Mutating a nanobody against a Lactobacillus ASCH domain-containing protein

The target is an ASCH domain-containing protein from Lactobacillus, and the binder is a single-domain nanobody. The sequence shown may be only one domain of the target. Every structure and every outcome below was computed, not measured at the bench, so real binding remains unknown.

Target sequence: MSEKYVSFEYEKNPVSIGMVSKNGWKQVIGTAVKIENIEIVYIHIDQNTVAVTDTVTGLIHKTIKIPFKINSAKEMERTTVPYSAMFAAELDRAGISKVKAKWGSELKDLEKKYGSKPPTIWLTKEMFELVKKNYEEY
Starting nanobody: DVQLVESGGGLVQPGGSLRLSCAASESLFGLYAMAWYRQGPGEQRELVAVIITPENQNYADSVKGRFTISRDNAKNMVYLLMSNLRPEDTAVYYCNRNKRGPWGQGTQVTVSS

Predicted complex (target, then binder):
Amino acid sequence: MSEKYVSFEYEKNPVSIGMVSKNGWKQVIGTAVKIENIEIVYIHIDQNTVAVTDTVTGLIHKTIKIPFKINSAKEMERTTVPYSAMFAAELDRAGISKVKAKWGSELKDLEKKYGSKPPTIWLTKEMFELVKKNYEEY
Amino acid sequence: DVQLVESGGGLVQPGGSLRLSCAASESLFGLYAMAWYRQGPGEQRELVAVIITPENQNYADSVKGRFTISRDNAKNMVYLLMSNLRPEDTAVYYCNRNKRGPWGQGTQVTVSS
């Protein structure tokens, strides 16, 4: 079977979000994972690097270095699931209300500096595959 | 809760142009990427273009350089400008955000000499 997808888990919740860059807001494509009442987004920076961010702020919480080229959705899922579980544990420890409040404050600061954050825009899996193909050709 | 109305199809000769329109009834239209699909005779629907933001358009290889997707979020409209039409572009064209539906009636494009 051909392994055409970067991650099958990613394809269930494809999203475009505003992420902060040195030139202000940049729209990026990633996969959202909902943890309780918040959304963490995994974004491929390159074939060996995944950034972890959120739909509220678009700030990078963590980068994940992937030691081998990922050629299938199952490989990507195996790579990101442990980080989602670890993040959920961190949210439970820190308290979701406190995290939401912190992110709300950070967003206000970002919007003061760069203007309104672009809205989160949802895609289907099929759209995501076309977008990824076009992006890879770029 | 979304109604989609496609229009602008017709009969054209090869090399001709058409501009399709899609009116969506959803108040949260801007929160979703929109796409044009087409279904030829005896074929499954296929995705031909996706628009995320007004500035982020993506195309199937078969239509790159010939079709242009655009959107107007204030009017809840999506458009497909089709140029250099070929007989193989003959299909019913649909706009949608979710390939499972709901679908509009579509608009027929027929490219024939």

Numbers run sequentially along each chain, not in an antibody scheme.

The chemical problem was a greasy site with a polar, charged rim. On the target, Met127, Leu130 and Val131 lined a helix, and Ile121, Trp122 and Leu123 formed a neighboring loop. Around them sat Gln27, Glu126, Lys133, Asn134, Tyr135 and Glu137. The starting binder covered the greasy part with Ala33, Leu47, Val50 and Ile52, and laid Tyr32 against Trp122. The backbones of its Leu31 and Ala33 hydrogen-bonded to the backbone of Trp122. At the rim, its Asp61 paired with Lys133 and its Lys64 with Glu137.

Design 1. The mutation was I52W, in CDR2. Ile52 had filled a pocket formed by the target's Ile121, Leu123 and Val131. Logged prediction: a binder likely far looser than the starting design, which stayed the current lead. The model gave no dependable placement, so there were no new contacts to read. Trp is much larger than Ile, and the likely problem was lack of room.

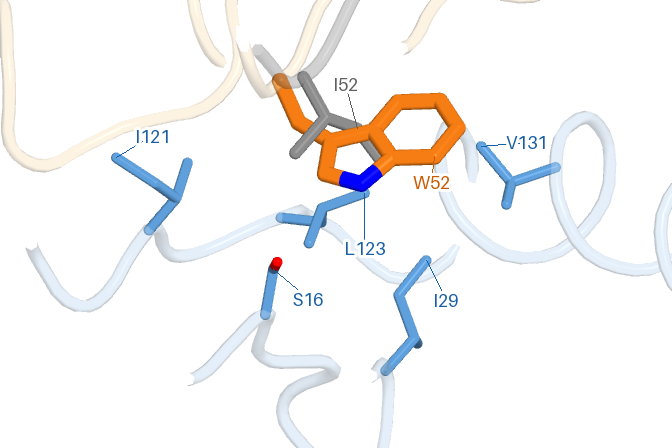
I52W, with the old side chain in gray, the new one in orange and the target's Ser16, Ile29, Ile121, Leu123 and Val131 in blue. Throughout, dashed lines are the polar contacts of just the one model drawn; the discussion ignores those that don't recur across predictions.

Design 2. Three mutations came together: Y32I and A33G in CDR1, and N98D in CDR3. Tyr32 had lain against the target's Trp122, Ala33 had touched Leu123 as well as bonding through its backbone to Trp122, and Asn98 had only grazed Thr124. The predicted consequence for binding was impairment, and the lead was kept. Ile32 made only slight contact with Ile121 and Trp122. Gly33 kept the backbone bond but lost Leu123. Asp98 sat closer to Thr124, and the binder's Asn56 and Lys64 gained hydrogen bonds to Tyr135 and Asn134. The lost aromatic and methyl contacts probably outweighed those gains, though the trio can't be separated.

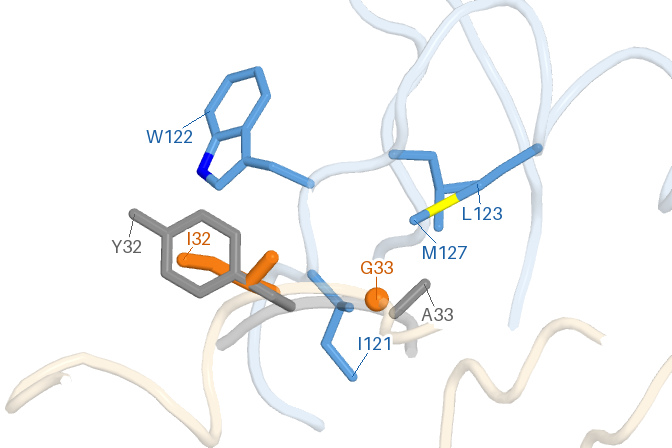
Y32I and A33G beside the target's Ile121, Trp122, Leu123 and Met127.

Design 3. The mutations were Y59E, N98Y and K99R. Tyr59 had made a hydrogen bond to Asn134 through its backbone, while Asn98 and Lys99 had lightly brushed Thr124 and Glu126. Y59E, N98Y, K99R, predicted call: worse, so the lead stood. Tyr98 now reached Trp122 and Leu123 and hydrogen-bonded to Asn13, but the binder's Tyr32 lost Trp122 and its Asn58 lost Val131. Glu59 and Arg99 added only marginal contacts. One aromatic contact with Trp122 seems to have been traded for another, with little net profit.

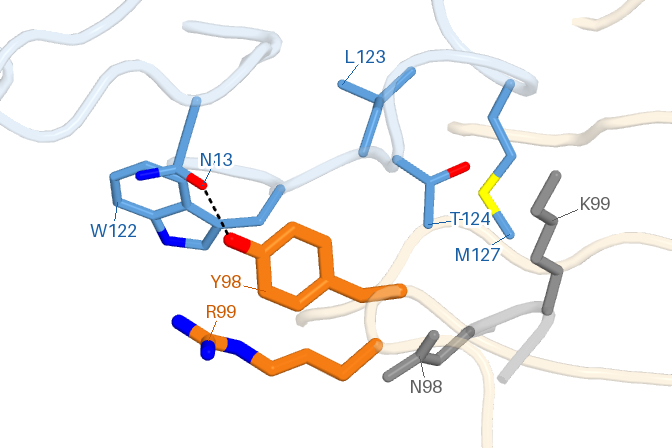
N98Y and K99R, the old binder laid onto the new pose, with the target's Asn13, Trp122, Leu123, Thr124 and Met127.

Design 4. I52L, N58D and N98I were combined. Ile52 had sat on Ile121, Leu123 and Val131, Asn58 had covered Val131 and Asn134, and Asn98 had brushed Thr124. This variant was computed as likely far looser than the current lead, which was retained. No reliable pose came out. Leu is as greasy as Ile but shaped differently, which may have mattered in a tight pocket. Nothing here showed which mutation was responsible.

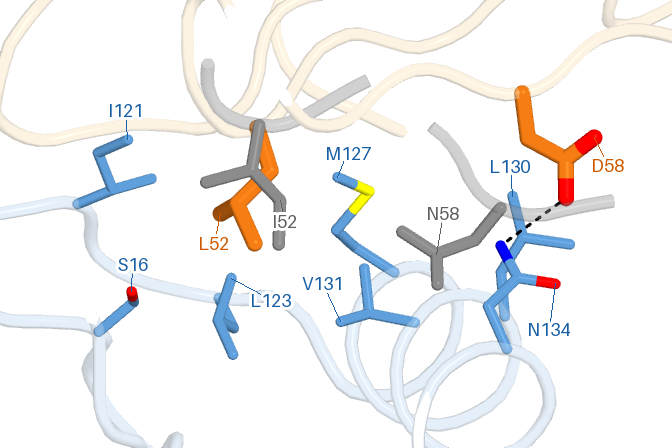
I52L and N58D near the target's Ser16, Ile121, Leu123, Met127, Leu130, Val131 and Asn134.

Design 5. This pair was A33Y and N58F. Ala33 had nestled against Leu123 with its backbone bonded to Trp122, and Asn58 had touched Val131 and Asn134. With both changed, the expected effect on binding was severe impairment, and the lead remained. The binder could not be placed with confidence. Both replacements are bulky aromatics, so crowding is a fair guess, at either position or both.

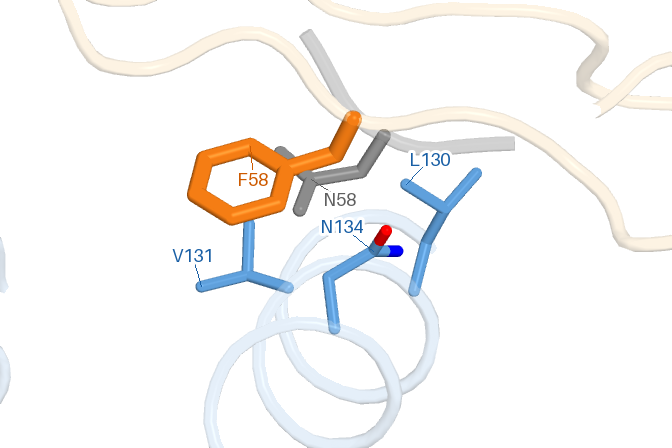
N58F with the target's Leu130, Val131 and Asn134.

Design 6. A33Y appeared again, now with I52H. The residues replaced were the same small Ala against Leu123 and the same Ile against Ile121, Leu123 and Val131. A33Y, I52H, predicted call: much worse, with no change of lead. Again the modelling settled on no trustworthy pose. Tyr adds bulk and His brings polarity to a greasy pocket, and either could have been enough.

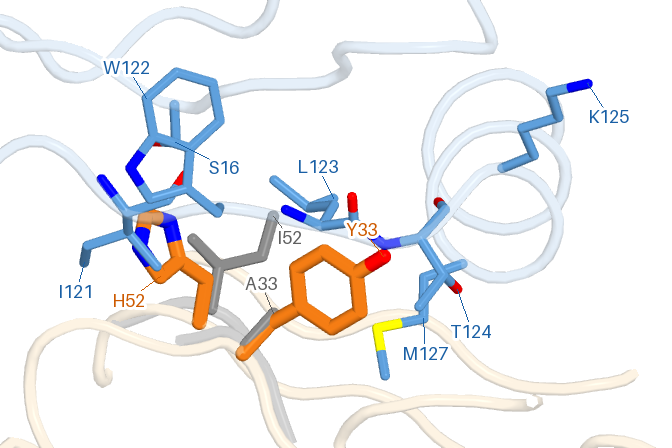
A33Y and I52H, the variant laid onto the earlier design's pose, with the target's Ser16, Ile121, Trp122, Leu123, Thr124, Lys125 and Met127.

Design 7. The mutations were L31D and I52V. Leu31 had contributed a backbone hydrogen bond to Trp122, with no side-chain contact noted, and Ile52 had covered Ile121, Leu123 and Val131. The prediction was a binder likely tighter than the current lead, so this pair was carried forward. Asp31 kept the backbone bond. Val52 kept Ile121 and Leu123 but let go of Val131. The contacts don't explain the gain. Perhaps a charged side chain simply suited an exposed position better than a greasy one.

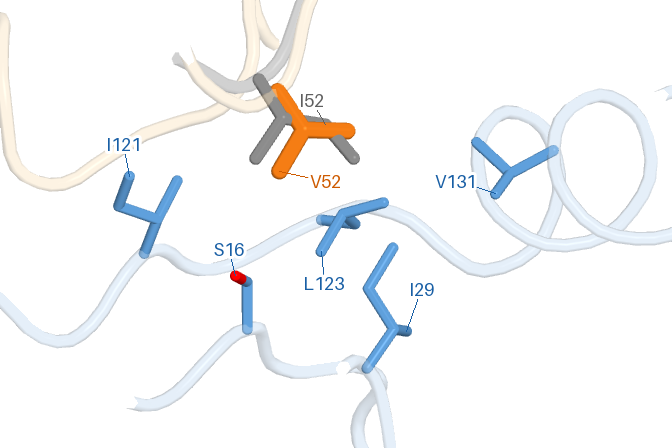
I52V with the target's Ser16, Ile29, Ile121, Leu123 and Val131.

Design 8. On that new lead, A33N was paired with N56T. Ala33 still touched Leu123 and bonded to Trp122 through its backbone, while Asn56 had only a faint contact with Ile29. What followed for predicted binding was heavy impairment, and the lead was unchanged. No usable pose emerged. Asn is larger and more polar than Ala, a likely mismatch beside Leu123, but N56T can't be cleared.

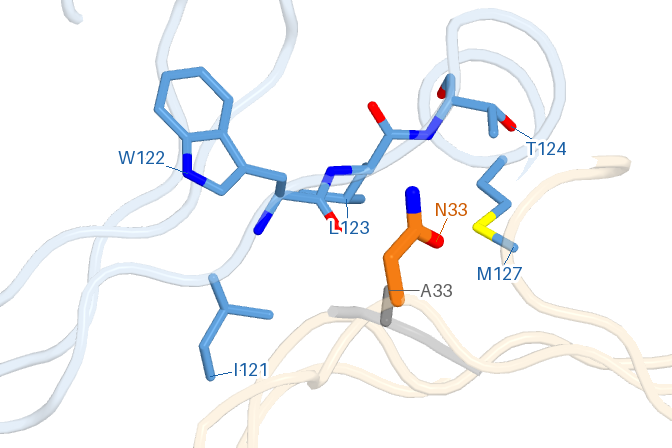
A33N, the variant laid onto the earlier design's pose, with the target's Ile121, Trp122, Leu123, Thr124 and Met127.

Design 9. N58R was tested alone. Asn58 had rested on the target's Leu130, Val131 and Asn134. N58R, predicted call: worse, and it was not kept. Arg58 held all three contacts, but the surroundings suffered: Tyr59 lost its backbone bond to Asn134, and Lys64 lost its salt bridge with Glu137. The long, positively charged side chain probably disturbed this edge.

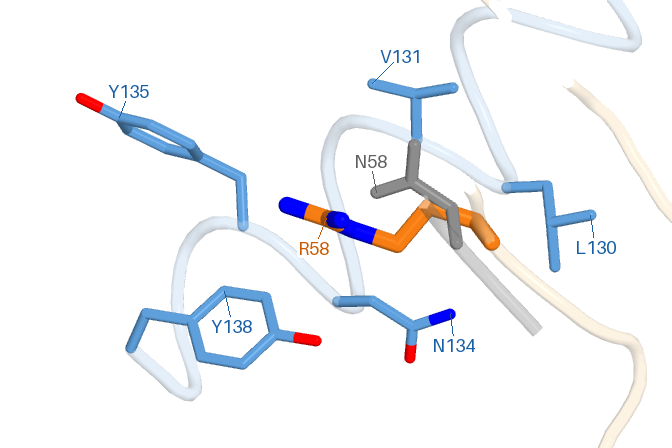
N58R with the target's Leu130, Val131, Asn134, Tyr135 and Tyr138.

Design 10. D31G, V50D and Y59N were made together. Asp31 and Tyr59 had offered backbone bonds to Trp122 and Asn134, and Val50 had covered Met127 and Leu130. The computed verdict was a binder likely far looser than the current lead, which stayed. No pose could be trusted. V50D is the natural suspect, since it puts a charge against greasy side chains, but the trio was never split.

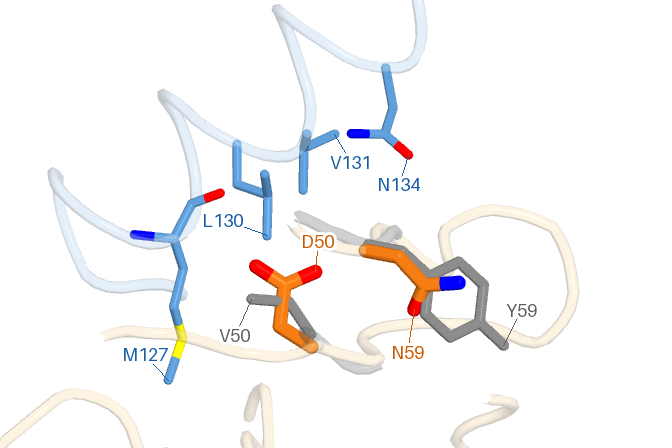
V50D and Y59N, the variant laid onto the earlier design's pose, with the target's Met127, Leu130, Val131 and Asn134.

Design 11. N58D was tried by itself, with Asn58 still resting on Leu130, Val131 and Asn134. The predicted result of this one mutation was enhancement, and it became the new lead. Asp58 kept Leu130 and Val131. The binder's Val50 and Val52 both gained Val131, and Asn56 gained a hydrogen bond to Asn134. In exchange, Thr53 backed away from Gln27, Tyr59 lost its backbone bond and Asp61 lost its salt bridge with Lys133. A negative charge may suit the neighborhood of Lys133, though no direct Asp58 pairing was modelled.

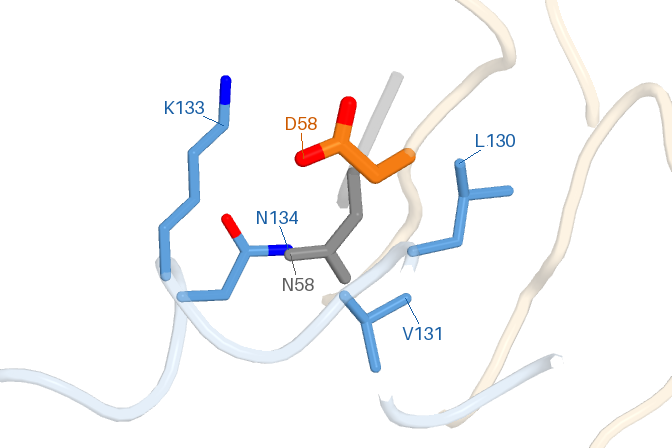
N58D with the target's Leu130, Val131, Lys133 and Asn134.

Design 12. G30V, V52M and D58I went in together. Gly30 had just met Ile121, Val52 had covered Ile121, Leu123 and Val131, and Asp58 had touched Leu130 and Val131. G30V, V52M, D58I, predicted call: far worse, so the lead held. The model found no convincing placement. Met52 is longer than Val, and Ile58 removed the charge, so there were at least two plausible causes.

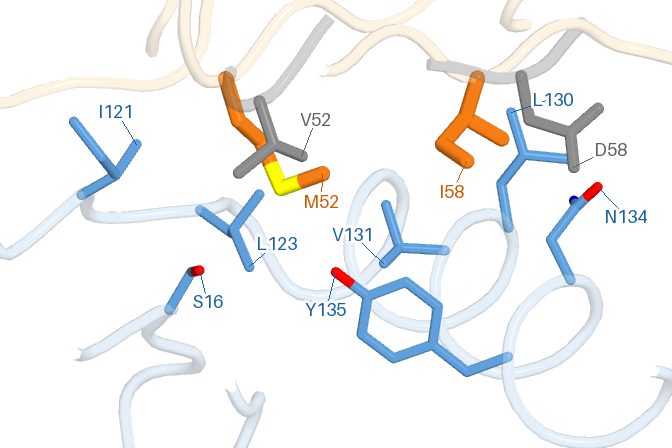
V52M and D58I with the target's Ser16, Ile121, Leu123, Leu130, Val131, Asn134 and Tyr135.

Design 13. The mutations were M34L, V52T and N56G. Met34 had slightly touched Met127, Val52 had filled its greasy pocket, and Asn56 had hydrogen-bonded to Asn134 and Tyr135. Logged as likely much looser than the current lead by prediction, this design was dropped. No dependable interface was left to inspect. Thr is close to Val in size but more polar, and Gly56 has no side chain to replace Asn56's contacts. Either may have hurt.

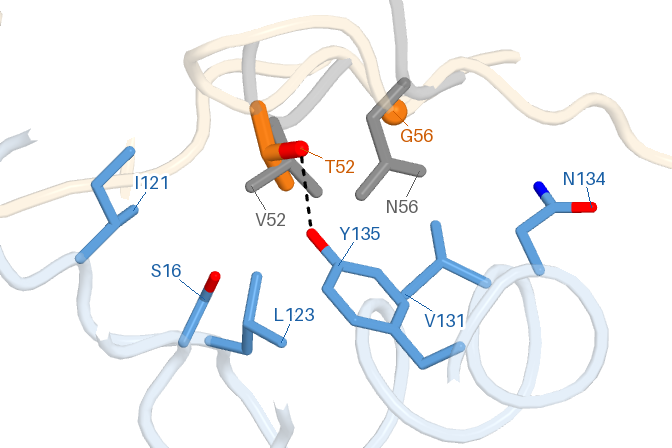
V52T and N56G with the target's Ser16, Ile121, Leu123, Val131, Asn134 and Tyr135.

Design 14. Three CDR1 mutations were combined: Y32M, A33V and M34W. Tyr32 had faced Trp122, Ala33 had fitted against Leu123, and Met34 had lightly met Met127. Binding was predicted to be badly impaired, and the lead was kept. The pose was unreliable. Losing an aromatic ring while adding bulk at the next two positions probably suited this part of the site poorly.

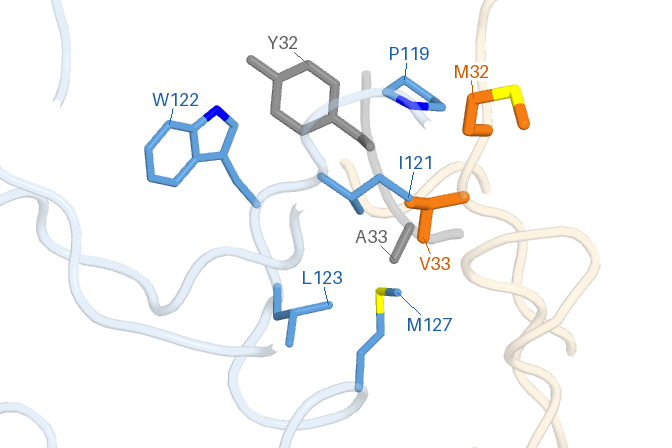
Y32M and A33V with the target's Pro119, Ile121, Trp122, Leu123 and Met127.

Design 15. D31M was joined by A33I. Both old residues had bonded to Trp122 through their backbones, and Ala33 also touched Leu123. D31M, A33I, predicted call: much worse, leaving the lead in place. No credible pose was found. Ile33 is greasy but larger than Ala, which hints at a size limit, though D31M shared the blame.

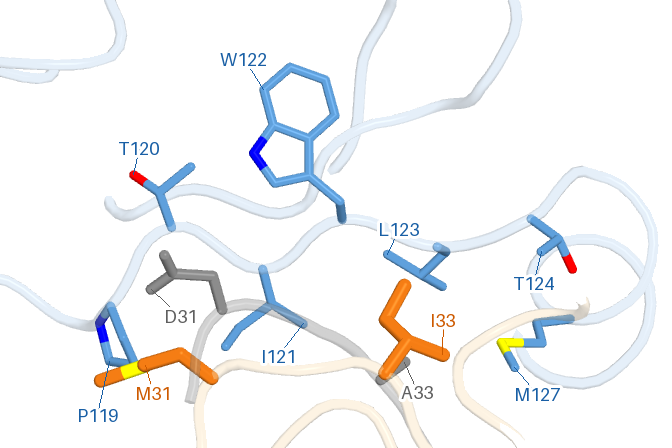
D31M and A33I, the variant laid onto the earlier design's pose, with the target's Pro119, Thr120, Ile121, Trp122, Leu123, Thr124 and Met127.

Design 16. T53L, N56I and K99R were combined. Thr53 had hardly reached Gln27, Asn56 had hydrogen-bonded to Asn134 and Tyr135, and Lys99 had no steady contact. This variant was predicted likely tighter than the current lead and replaced it. Leu53 now covered Gln27, Pro119 and Ile121. Ile56 gave up its hydrogen bonds but touched Gln27, Asn134 and Tyr135. Arg99 formed a salt bridge with Glu126, and Asp58 gained a hydrogen bond to Asn134, while Val52 lost Leu123. Added greasy contact and a new charge pair probably helped, in unknown shares.

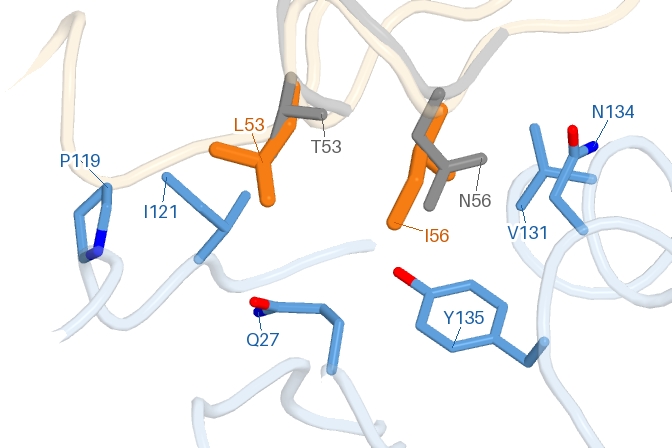
T53L and N56I with the target's Gln27, Pro119, Ile121, Val131, Asn134 and Tyr135.

Design 17. V50W was tested alone. Val50 had sat on the target's Met127, Leu130 and Val131. For this single mutation, the predicted effect was strong impairment, and it was rejected. The modelling gave no firm pose. Trp is greasy enough for the site, so its size was the likelier fault.

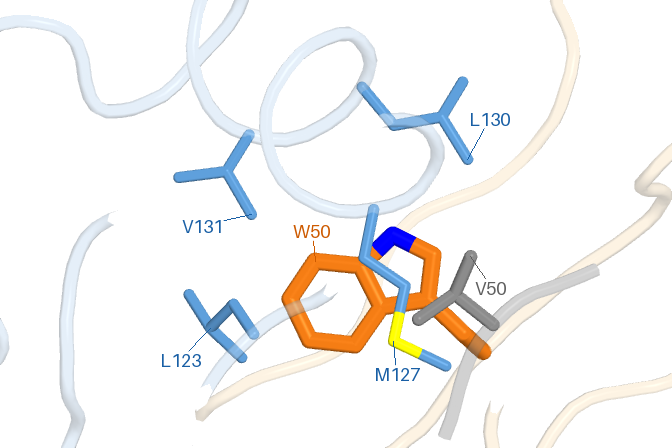
V50W with the target's Leu123, Met127, Leu130 and Val131.

The best design overall was therefore Design 16, predicted to be far better than the starting nanobody. It carried L31D, I52V, T53L, N56I, N58D and K99R.

Final sequence: DVQLVESGGGLVQPGGSLRLSCAASESLFGDYAMAWYRQGPGEQRELVAVIVLPEIQDYADSVKGRFTISRDNAKNMVYLLMSNLRPEDTAVYYCNRNRRGPWGQGTQVTVSS

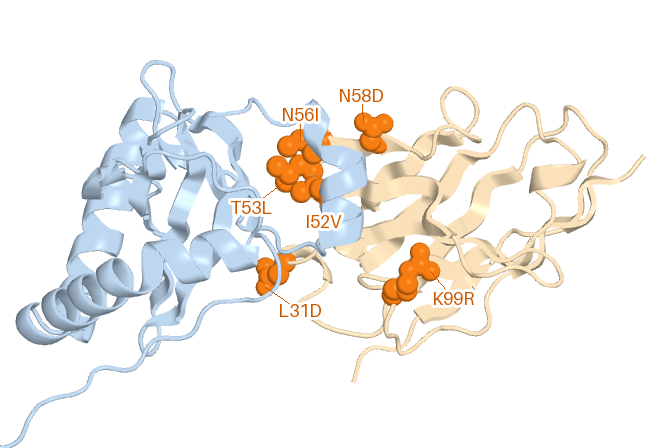
The whole final complex, with the target in pale blue, the binder in pale orange and the side chains that differ from the start as orange spheres.

So what did the predictions favor for this target? At its greasy center, compact nonpolar side chains. Val50 covered Met127, Leu130 and Val131, and Trp failed there on its own. Position 52 favored Val, in a pair that improved the design; Trp failed alone, and Leu, His, Met and Thr all sat in failing groups. Ala33 looked best left alone, since Gly, Tyr, Asn, Val and Ile all lost, though always in company. Tyr32 is worth keeping against Trp122, with the same caveat.

At the rim, position 58 gave the clearest lesson: Asp improved on Asn by itself, and Arg was worse by itself. Leu53, Ile56 and Arg99 extended the interface toward Pro119, Tyr135 and Glu126, but they arrived together, so their separate worth is unknown. Arg99 had also been part of a losing group, where it made no salt bridge. Asp31 came in with a winning partner, and its contacts don't show why it should help.

The predictions advise against oversized side chains at 50 and 52, and against a positive charge at 58. More tentatively, they also advise against bulk at 33 and polar or charged groups in the greasy center.